Scientist: A loop phenylalanine stands out on this target, a MoaF-like domain-containing protein from Comamonadaceae, because two helices of the 71-residue minibinder lean on it.

The target sequence is: MNDDKTLPPFAGRTFEVRYGETMTALNIYAADGQTMRYEVTAGPFKGATAEVRYQAEALGPGLYALSWQEADQGTVVHVDDFEGGHSRSYYTTAGHDFVRMAGTLREVAAA

The starting binder is: NELEEMVKEILREAGLRNLSPMGMVVMFDKLMEILRKALEKEFGKGNKEKIEEELDELEEFVTEELFKRAN

Predicted structure:
């Protein structure tokens, strides 16, 4: 589904996500509306990055379902409320562990 | 040591390779919880100071094992 007539509103913007004590990261959305790079910003893996290709679907004003697959075959779905500042992440590892995280989502300055 | 070998075996059996940063973060949290439960069985839940000392010593080992499997 690369035939989107408009870019998602978060394209070209950077957000911090914080899921309790489990994960804090910067999600850096490329201007192309198709790729996002994230960087872990806390904990023992601080500084680790990956770039992913995501699909996005609007669910309502500022509310999006995003999905992608990690290089390790993990499958990720987010329900992100960019206006309300909340994120839910549903992550299934390649080893079949299923993790649900909920947290905050706030826009930050581009790195 | 027995706990370090348990970590290596779990990671080997799971077949984890090319781990993303997300995968490493999630797996770290899972492994530390497994280790906590093993330590609680060995020392008893009331021995929290000893358990936390052991977990602190294991954090670096777990982190290194996960980095070995990173993409």
């Amino acid at each position: 589904m690369n035939d989107d007539k408009t870019l998602p509103p978060f394209a070209g913007r950077t957000f911090e996500v914080r899921y309790g004590e489990t994960m804090t990261a910067l999600n850096i959305y490329a201007a192309d509306g198709q790729t996002m790079r994230y960087e872990v910003t806390a904990g023992p893996f601080k500084g680790a990055t990956a770039e992913v290709r995501y699909q996005a679907e609007a669910l309502g004003p500022g509310l999006y379902a995003l999905s992608w697959q990690e290089a390790d075959q993990g499958t990720v779905v987010h329900v992100d409320d960019f206006e309300g500042g909340h994120s839910r992440s549903y992550y299934t590892t390649a080893g079949h562990d299923f993790v649900r995280m909920a947290g905050t989502l706030r826009e930050v300055a581009a790195a | 040591n027995e706990l370090e070998e348990m970590v290596k075996e779990i990671l080997r059996e799971a077949g984890l390779r090319n781990l993303s940063p997300m995968g490493m973060v999630v797996m770290f949290d899972k492994l530390m919880e497994i280790l906590r439960k093993a330590l609680e069985k060995e020392f008893g839940k009331g021995n929290k100071e000893k358990i936390e000392e052991e977990l602190d010593e294991l954090e670096e080992f777990v982190t290194e094992e996960l980095f070995k499997r990173a993409n």

Colleague: That is the target's F45, and the site continues across neighbouring strands. All structures and outcomes here are computed, with nothing measured at the bench. Each round makes swaps in the parent, the best binder so far, and only an improvement replaces it.

Scientist: The binder's F28 rests against target P44 and F45. What does F28Y do?

Colleague: It is predicted to be neutral. Tyrosine keeps both contacts, so the added hydroxyl seems to contribute little.

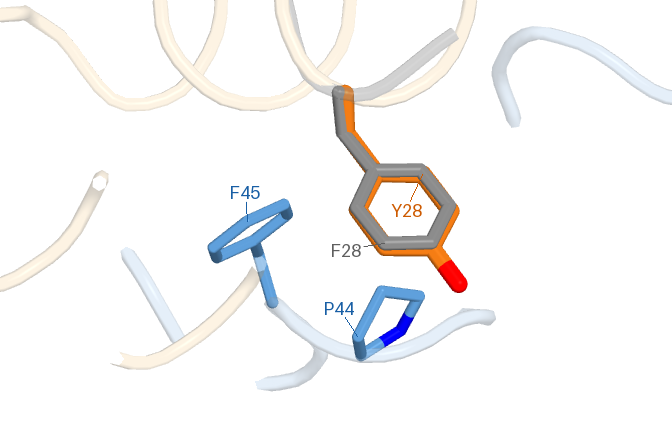
F28Y beside target P44 and F45, with the old side chain gray, the new one orange and target residues blue. Each close-up shows one of several predicted models, with close polar atoms joined by dashes; only those that persist from model to model count as bonds in the text.

Scientist: What about N18W, S20H, M24W and T63W together? N18 grazes target A71 and D72, S20 touches E70 and hydrogen-bonds to D72, and M24 and T63 meet F45.

Colleague: Predicted affinity is far lower, and the binder cannot be placed reliably. Four larger side chains may crowd the interface, but none can be singled out.

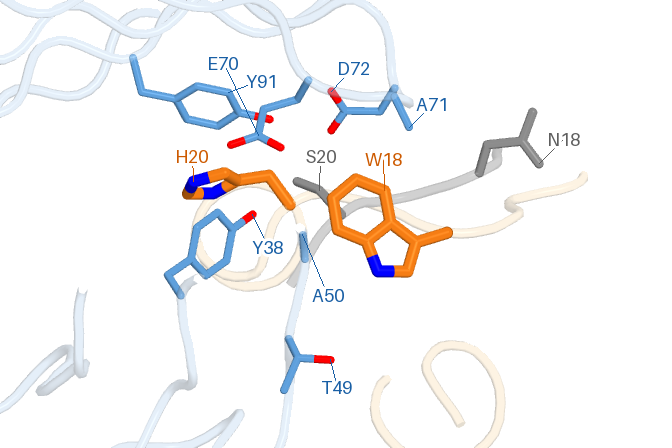
S20H and N18W near target E70, A71 and D72.

Scientist: And S20T alone, at that loop serine beside target E70 and D72?

Colleague: It comes out ahead in the prediction and is carried forward. Threonine trades the D72 hydrogen bonds for one to E70 and nestles against E70, A71 and D72. Its extra methyl probably makes for a snugger fit.

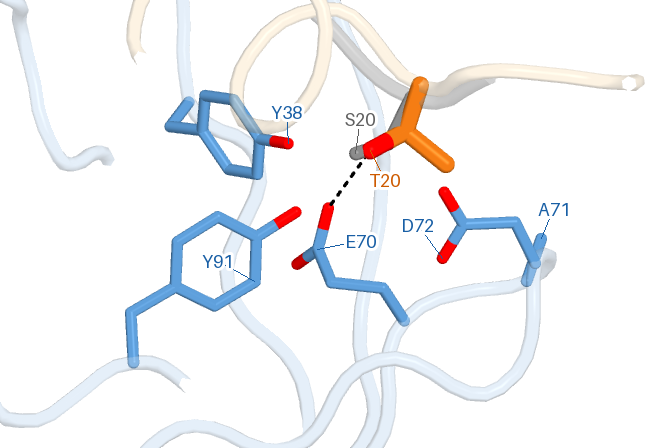
S20T beside target E70, A71 and D72.

Scientist: Take M22F, G23M, F28V and L66Y. Binder M22 sits among target M23, Y38, E70, V76 and Y91, G23 bonds to Y91 through its backbone, and F28 and L66 touch F45.

Colleague: That is a much poorer predicted binder. The new F22 adds target M101 and Y66 adds A48, but V28 loses P44, and the binder's T20 leaves E70. The redistributed bulk may shift how the binder sits.

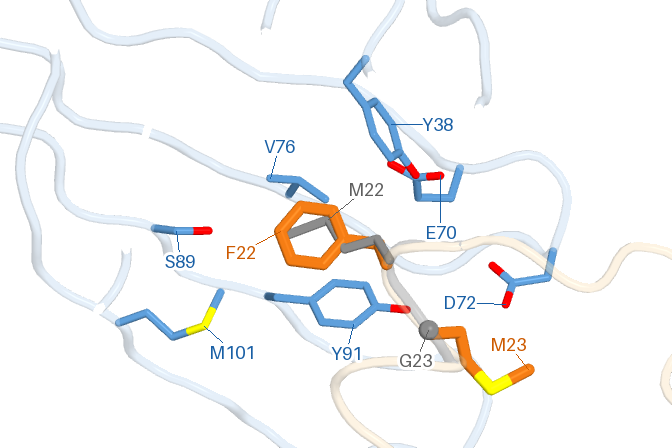
M22F and G23M with target Y38, E70, Y91 and M101.

Scientist: How do P21H, M22L, D29A and L66F fare? P21 lies against target Y38 and A48 through A50, M22 fills its pocket, D29 hydrogen-bonds to target T22, and L66 meets F45.

Colleague: Together they are predicted to be strongly deleterious. H21 bonds to the target's T49 backbone but loses Y38 and A50, and the hydrogen bonds to target Y38 and T22 disappear. The start of the second helix may be unseated, though no one swap can be blamed.

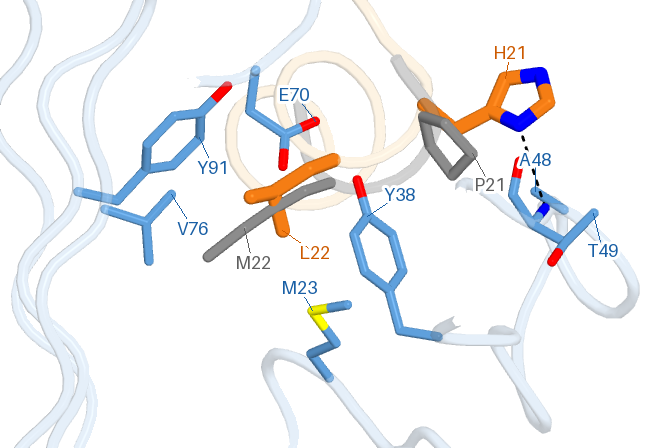
M22L and P21H among target Y38, A48, T49 and Y91.

Scientist: What does M22L do by itself, in the pocket lined by target Y38 and Y91?

Colleague: Predicted affinity is higher, so it joins the parent. Leucine gives up target V76 but keeps M23, Y38, E70 and Y91, along with the backbone bond to Y38. Being less flexible than methionine, it may cost less to hold in place.

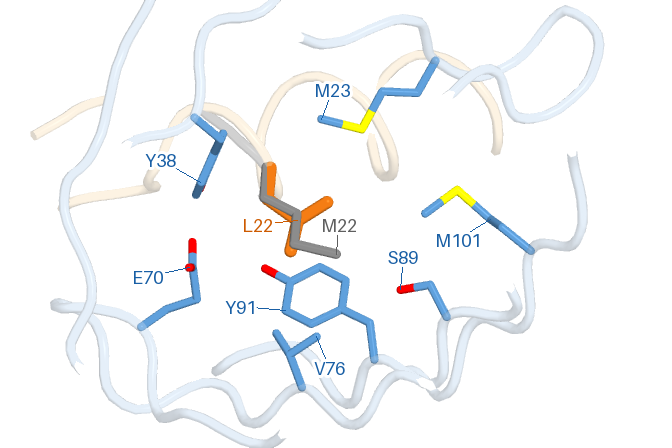
M22L among target M23, Y38, E70 and Y91.

Scientist: Now M24E, M27Y, K30M and F67R. M24 and F67 touch target F45, M27 only brushes D97, and K30 forms a salt bridge with D97.

Colleague: The set is predicted to be beneficial, and all four are kept. Y27 lies against target T93 and D97 and hydrogen-bonds to both, while R67 bonds to the P44 backbone. E24 still touches F45, and M30 meets D97 without the salt bridge. The new hydrogen bonds plausibly help, but the credit belongs to the group.

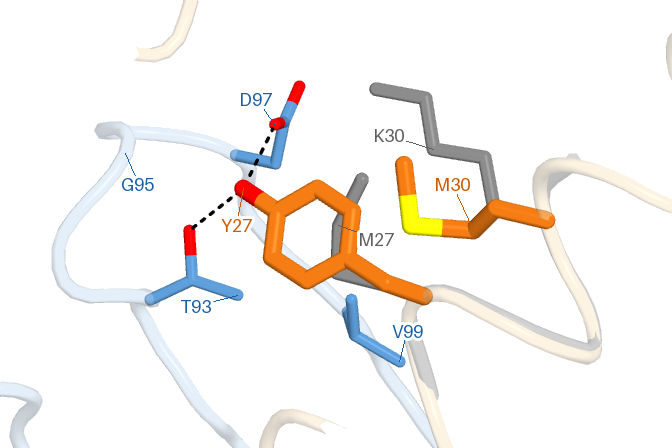
M27Y and K30M beside target T93 and D97.

Scientist: Consider T20S, E24M, V25I and Y27M. T20 bonds to target E70, Y27 bonds to T93 and D97, E24 touches F45, and V25 sits against target M23, V40 and F45.

Colleague: This comes out behind in the prediction. Serine regains the D72 bonds and isoleucine reaches target T22, but M27 has no lasting contact, and binder L22 loses its packing against Y38 and E70. Those losses may outweigh the gains.

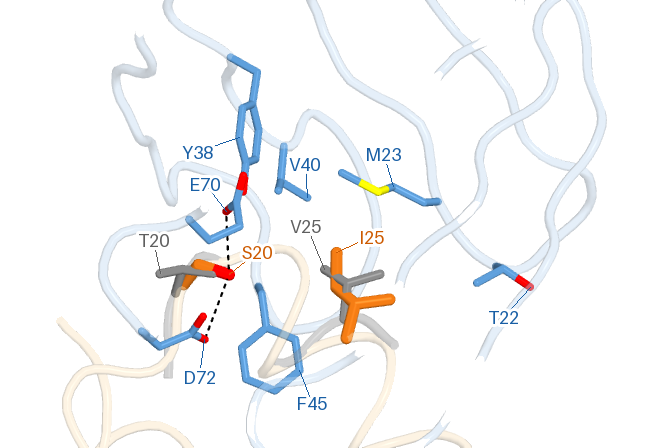
T20S and V25I with target T22, V40, F45, E70 and D72.

Scientist: The binder's loop residue L19 hardly reaches target D72. What happens with L19Y?

Colleague: Predicted affinity is much lower. Tyrosine meets target A71 and binder T63 slips off P44, but those small changes don't explain so large a drop.

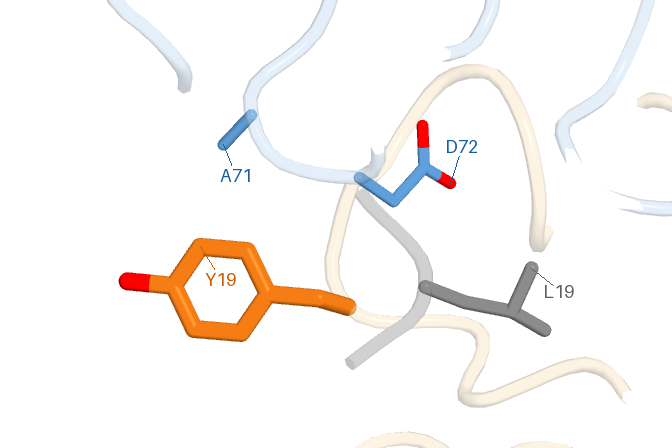
L19Y near target A71 and D72.

Scientist: And V26K, where valine rests on target Y91, V99 and M101?

Colleague: It makes a poorer predicted binder. Lysine keeps Y91 and M101 but loses V99, and its charge is probably unwelcome on this largely nonpolar patch.

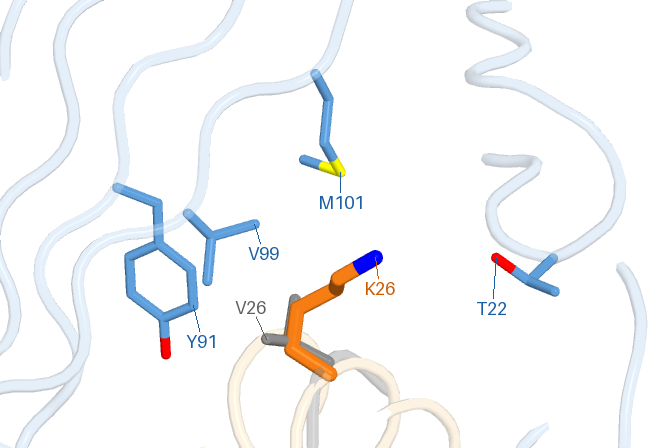
V26K against target Y91, V99 and M101.

Scientist: Back at L19, on the fringe of target D72, what about L19E?

Colleague: It is predicted to be deleterious. Glutamate lies against D72, and binder T20 loses its bond to E70. Like charges may repel, and since tyrosine also does poorly, leucine may help shape the loop.

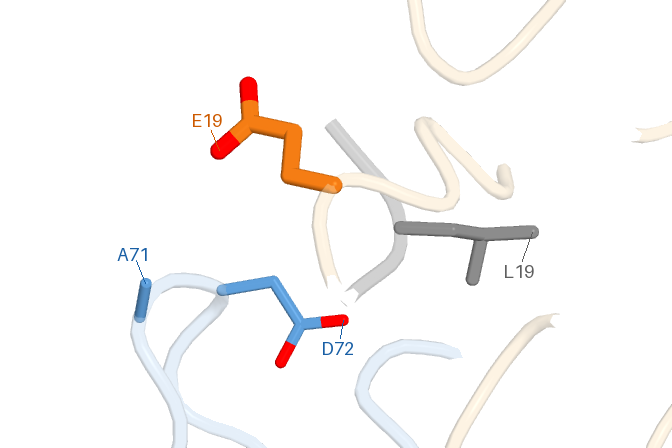
L19E near target A71 and D72.

Scientist: Another round combines L16Y, L22F, V26F and Y27N. L16 skims target A94 and G95, L22 and V26 both contact Y91, and Y27 bonds to T93 and D97.

Colleague: It falls far behind in the prediction, with no dependable binding arrangement. Two new rings near Y91 might overfill the site, but that is conjecture.

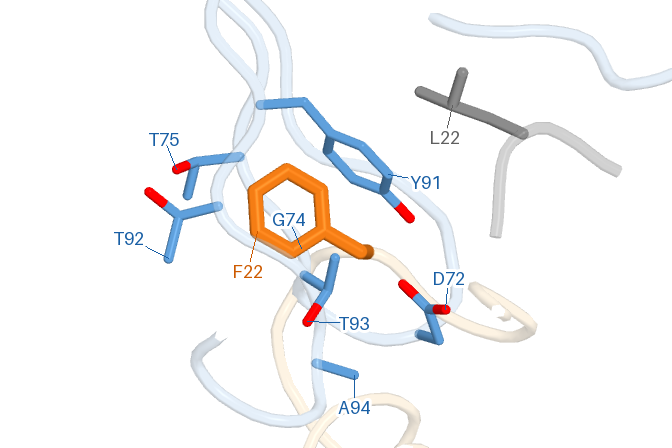
L22F, with the variant laid onto the parent's pose, near target D72, Y91 and T93.

Scientist: The binder's N18 makes only glancing contact with target D72. Does N18H matter?

Colleague: Predicted affinity is about the same. Histidine stays just as peripheral, and an added backbone bond from binder T20 to D72 brings no evident advantage.

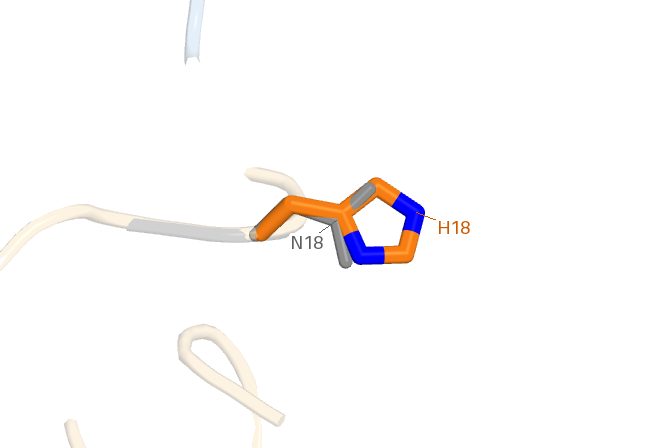
N18H, with no target residue close enough to draw.

Scientist: What of R17V, Y27D, F28V and R67L? R17 brushes target D72, Y27 bonds to T93 and D97, F28 covers P44 and F45, and R67 bonds to the P44 backbone.

Colleague: The result is a far poorer predicted binder, whose position on the target is uncertain. Removing two positive charges and adding a negative one may suit this acidic site badly, and two rings are lost as well.

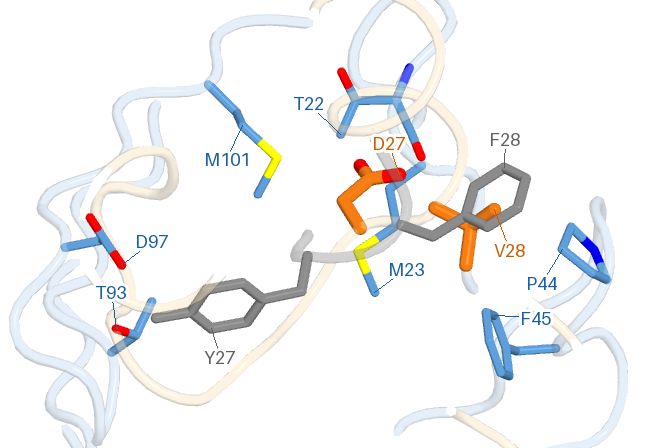
Y27D and F28V, with the variant laid onto the parent's pose, near target P44, F45, T93 and D97.

Scientist: How about L22Y, where leucine sits among target M23, Y38, E70 and Y91?

Colleague: It comes out level in the prediction, so leucine stays. Tyrosine loses E70, reaches target V76 and M101, and hydrogen-bonds to H78 and S89. The cost of stripping water from those polar groups may cancel the gain.

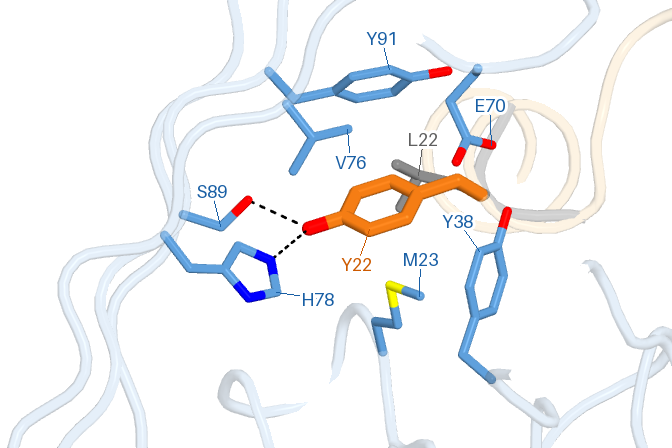
L22Y among target Y38, V76, H78, S89 and Y91.

Scientist: And N18I, at the asparagine that skirts target D72?

Colleague: That swap is predicted to be strongly deleterious. Isoleucine scarcely meets D72 either, so the contacts offer no explanation. Unlike asparagine and histidine, it branches next to the backbone, which might strain the loop.

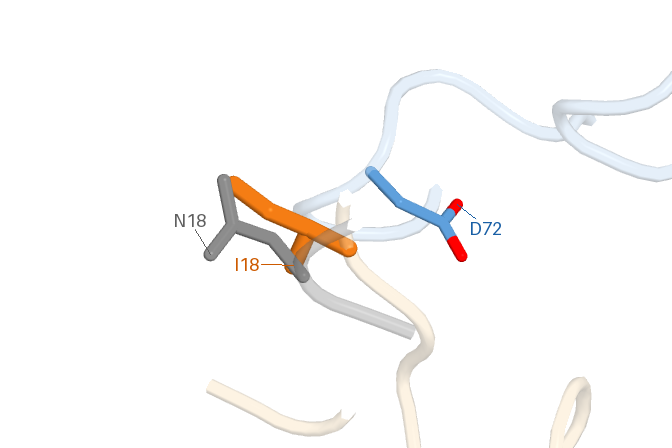
N18I near target D72.

Scientist: Suppose A14R, L22Y, E24G and F28L come together. A14 grazes target G95, L22 occupies the pocket by Y38, and E24 and F28 touch F45.

Colleague: The combination is predicted to be neutral, and the parent stands. R14 forms a salt bridge with target D97, Y22 again bonds to H78 and S89, and L28 keeps P44 and F45, while G24 nearly loses F45. Gains may be offset by glycine's tendency to loosen a helix.

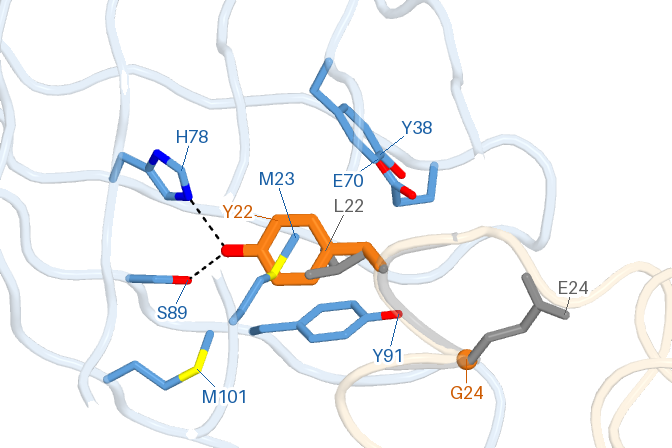
L22Y and E24G with target Y38, H78, S89 and Y91.

Scientist: On the binder's third helix, L66 leans on target F45. What does L66Q do?

Colleague: Predicted affinity is far lower. Glutamine touches P44 and F45, but binder T63 loses F45 and R67 loses its bond to P44. A polar amide probably seats this helix against the ring less well than leucine does.

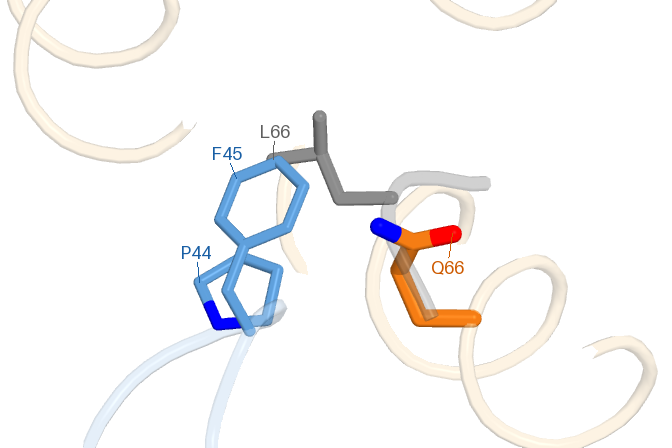
L66Q, with the old binder laid onto the new pose, beside target P44 and F45.

Scientist: Which design is best overall?

Colleague: The one carrying S20T, M22L, M24E, M27Y, K30M and F67R. It is a far better predicted binder than the start, with a confidently modelled interface.

Its sequence is: NELEEMVKEILREAGLRNLTPLGEVVYFDMLMEILRKALEKEFGKGNKEKIEEELDELEEFVTEELRKRAN

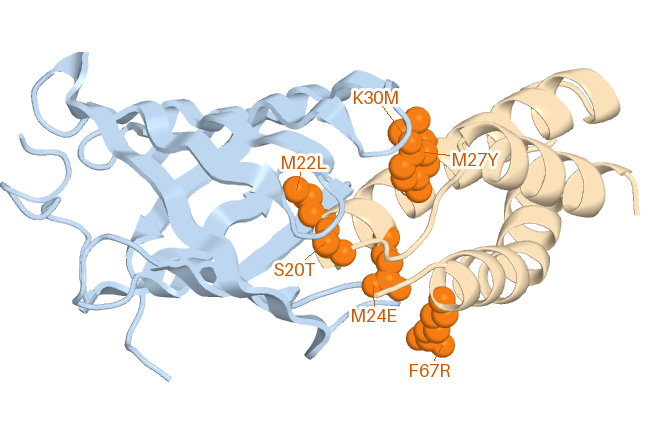
The whole final complex, with the target pale blue, the binder pale orange and side chains that differ from the start as orange spheres.

Scientist: So what does this target want from a binder?

Colleague: The predictions favor a nonpolar core on the second helix. Binder P21 and L22 lie against target Y38, V25 against M23, V40 and F45, and V26 against Y91, V99 and M101, while the backbone at binder positions 22 and 23 bonds to Y38 and Y91. At position 22, leucine beats methionine and tyrosine does about as well as leucine. Around target F45, they favor leucine at binder position 66 and accept phenylalanine or tyrosine at 28.

At the rim they favor hydrogen bonds, from binder T20 to target E70, Y27 to T93 and D97, and R67 to the P44 backbone, though Y27 and R67 are supported only as part of a group. They disfavor lysine at binder position 26, glutamine at 66, isoleucine at 18, and tyrosine or glutamate at 19, so even loop residues that hardly meet the target call for care.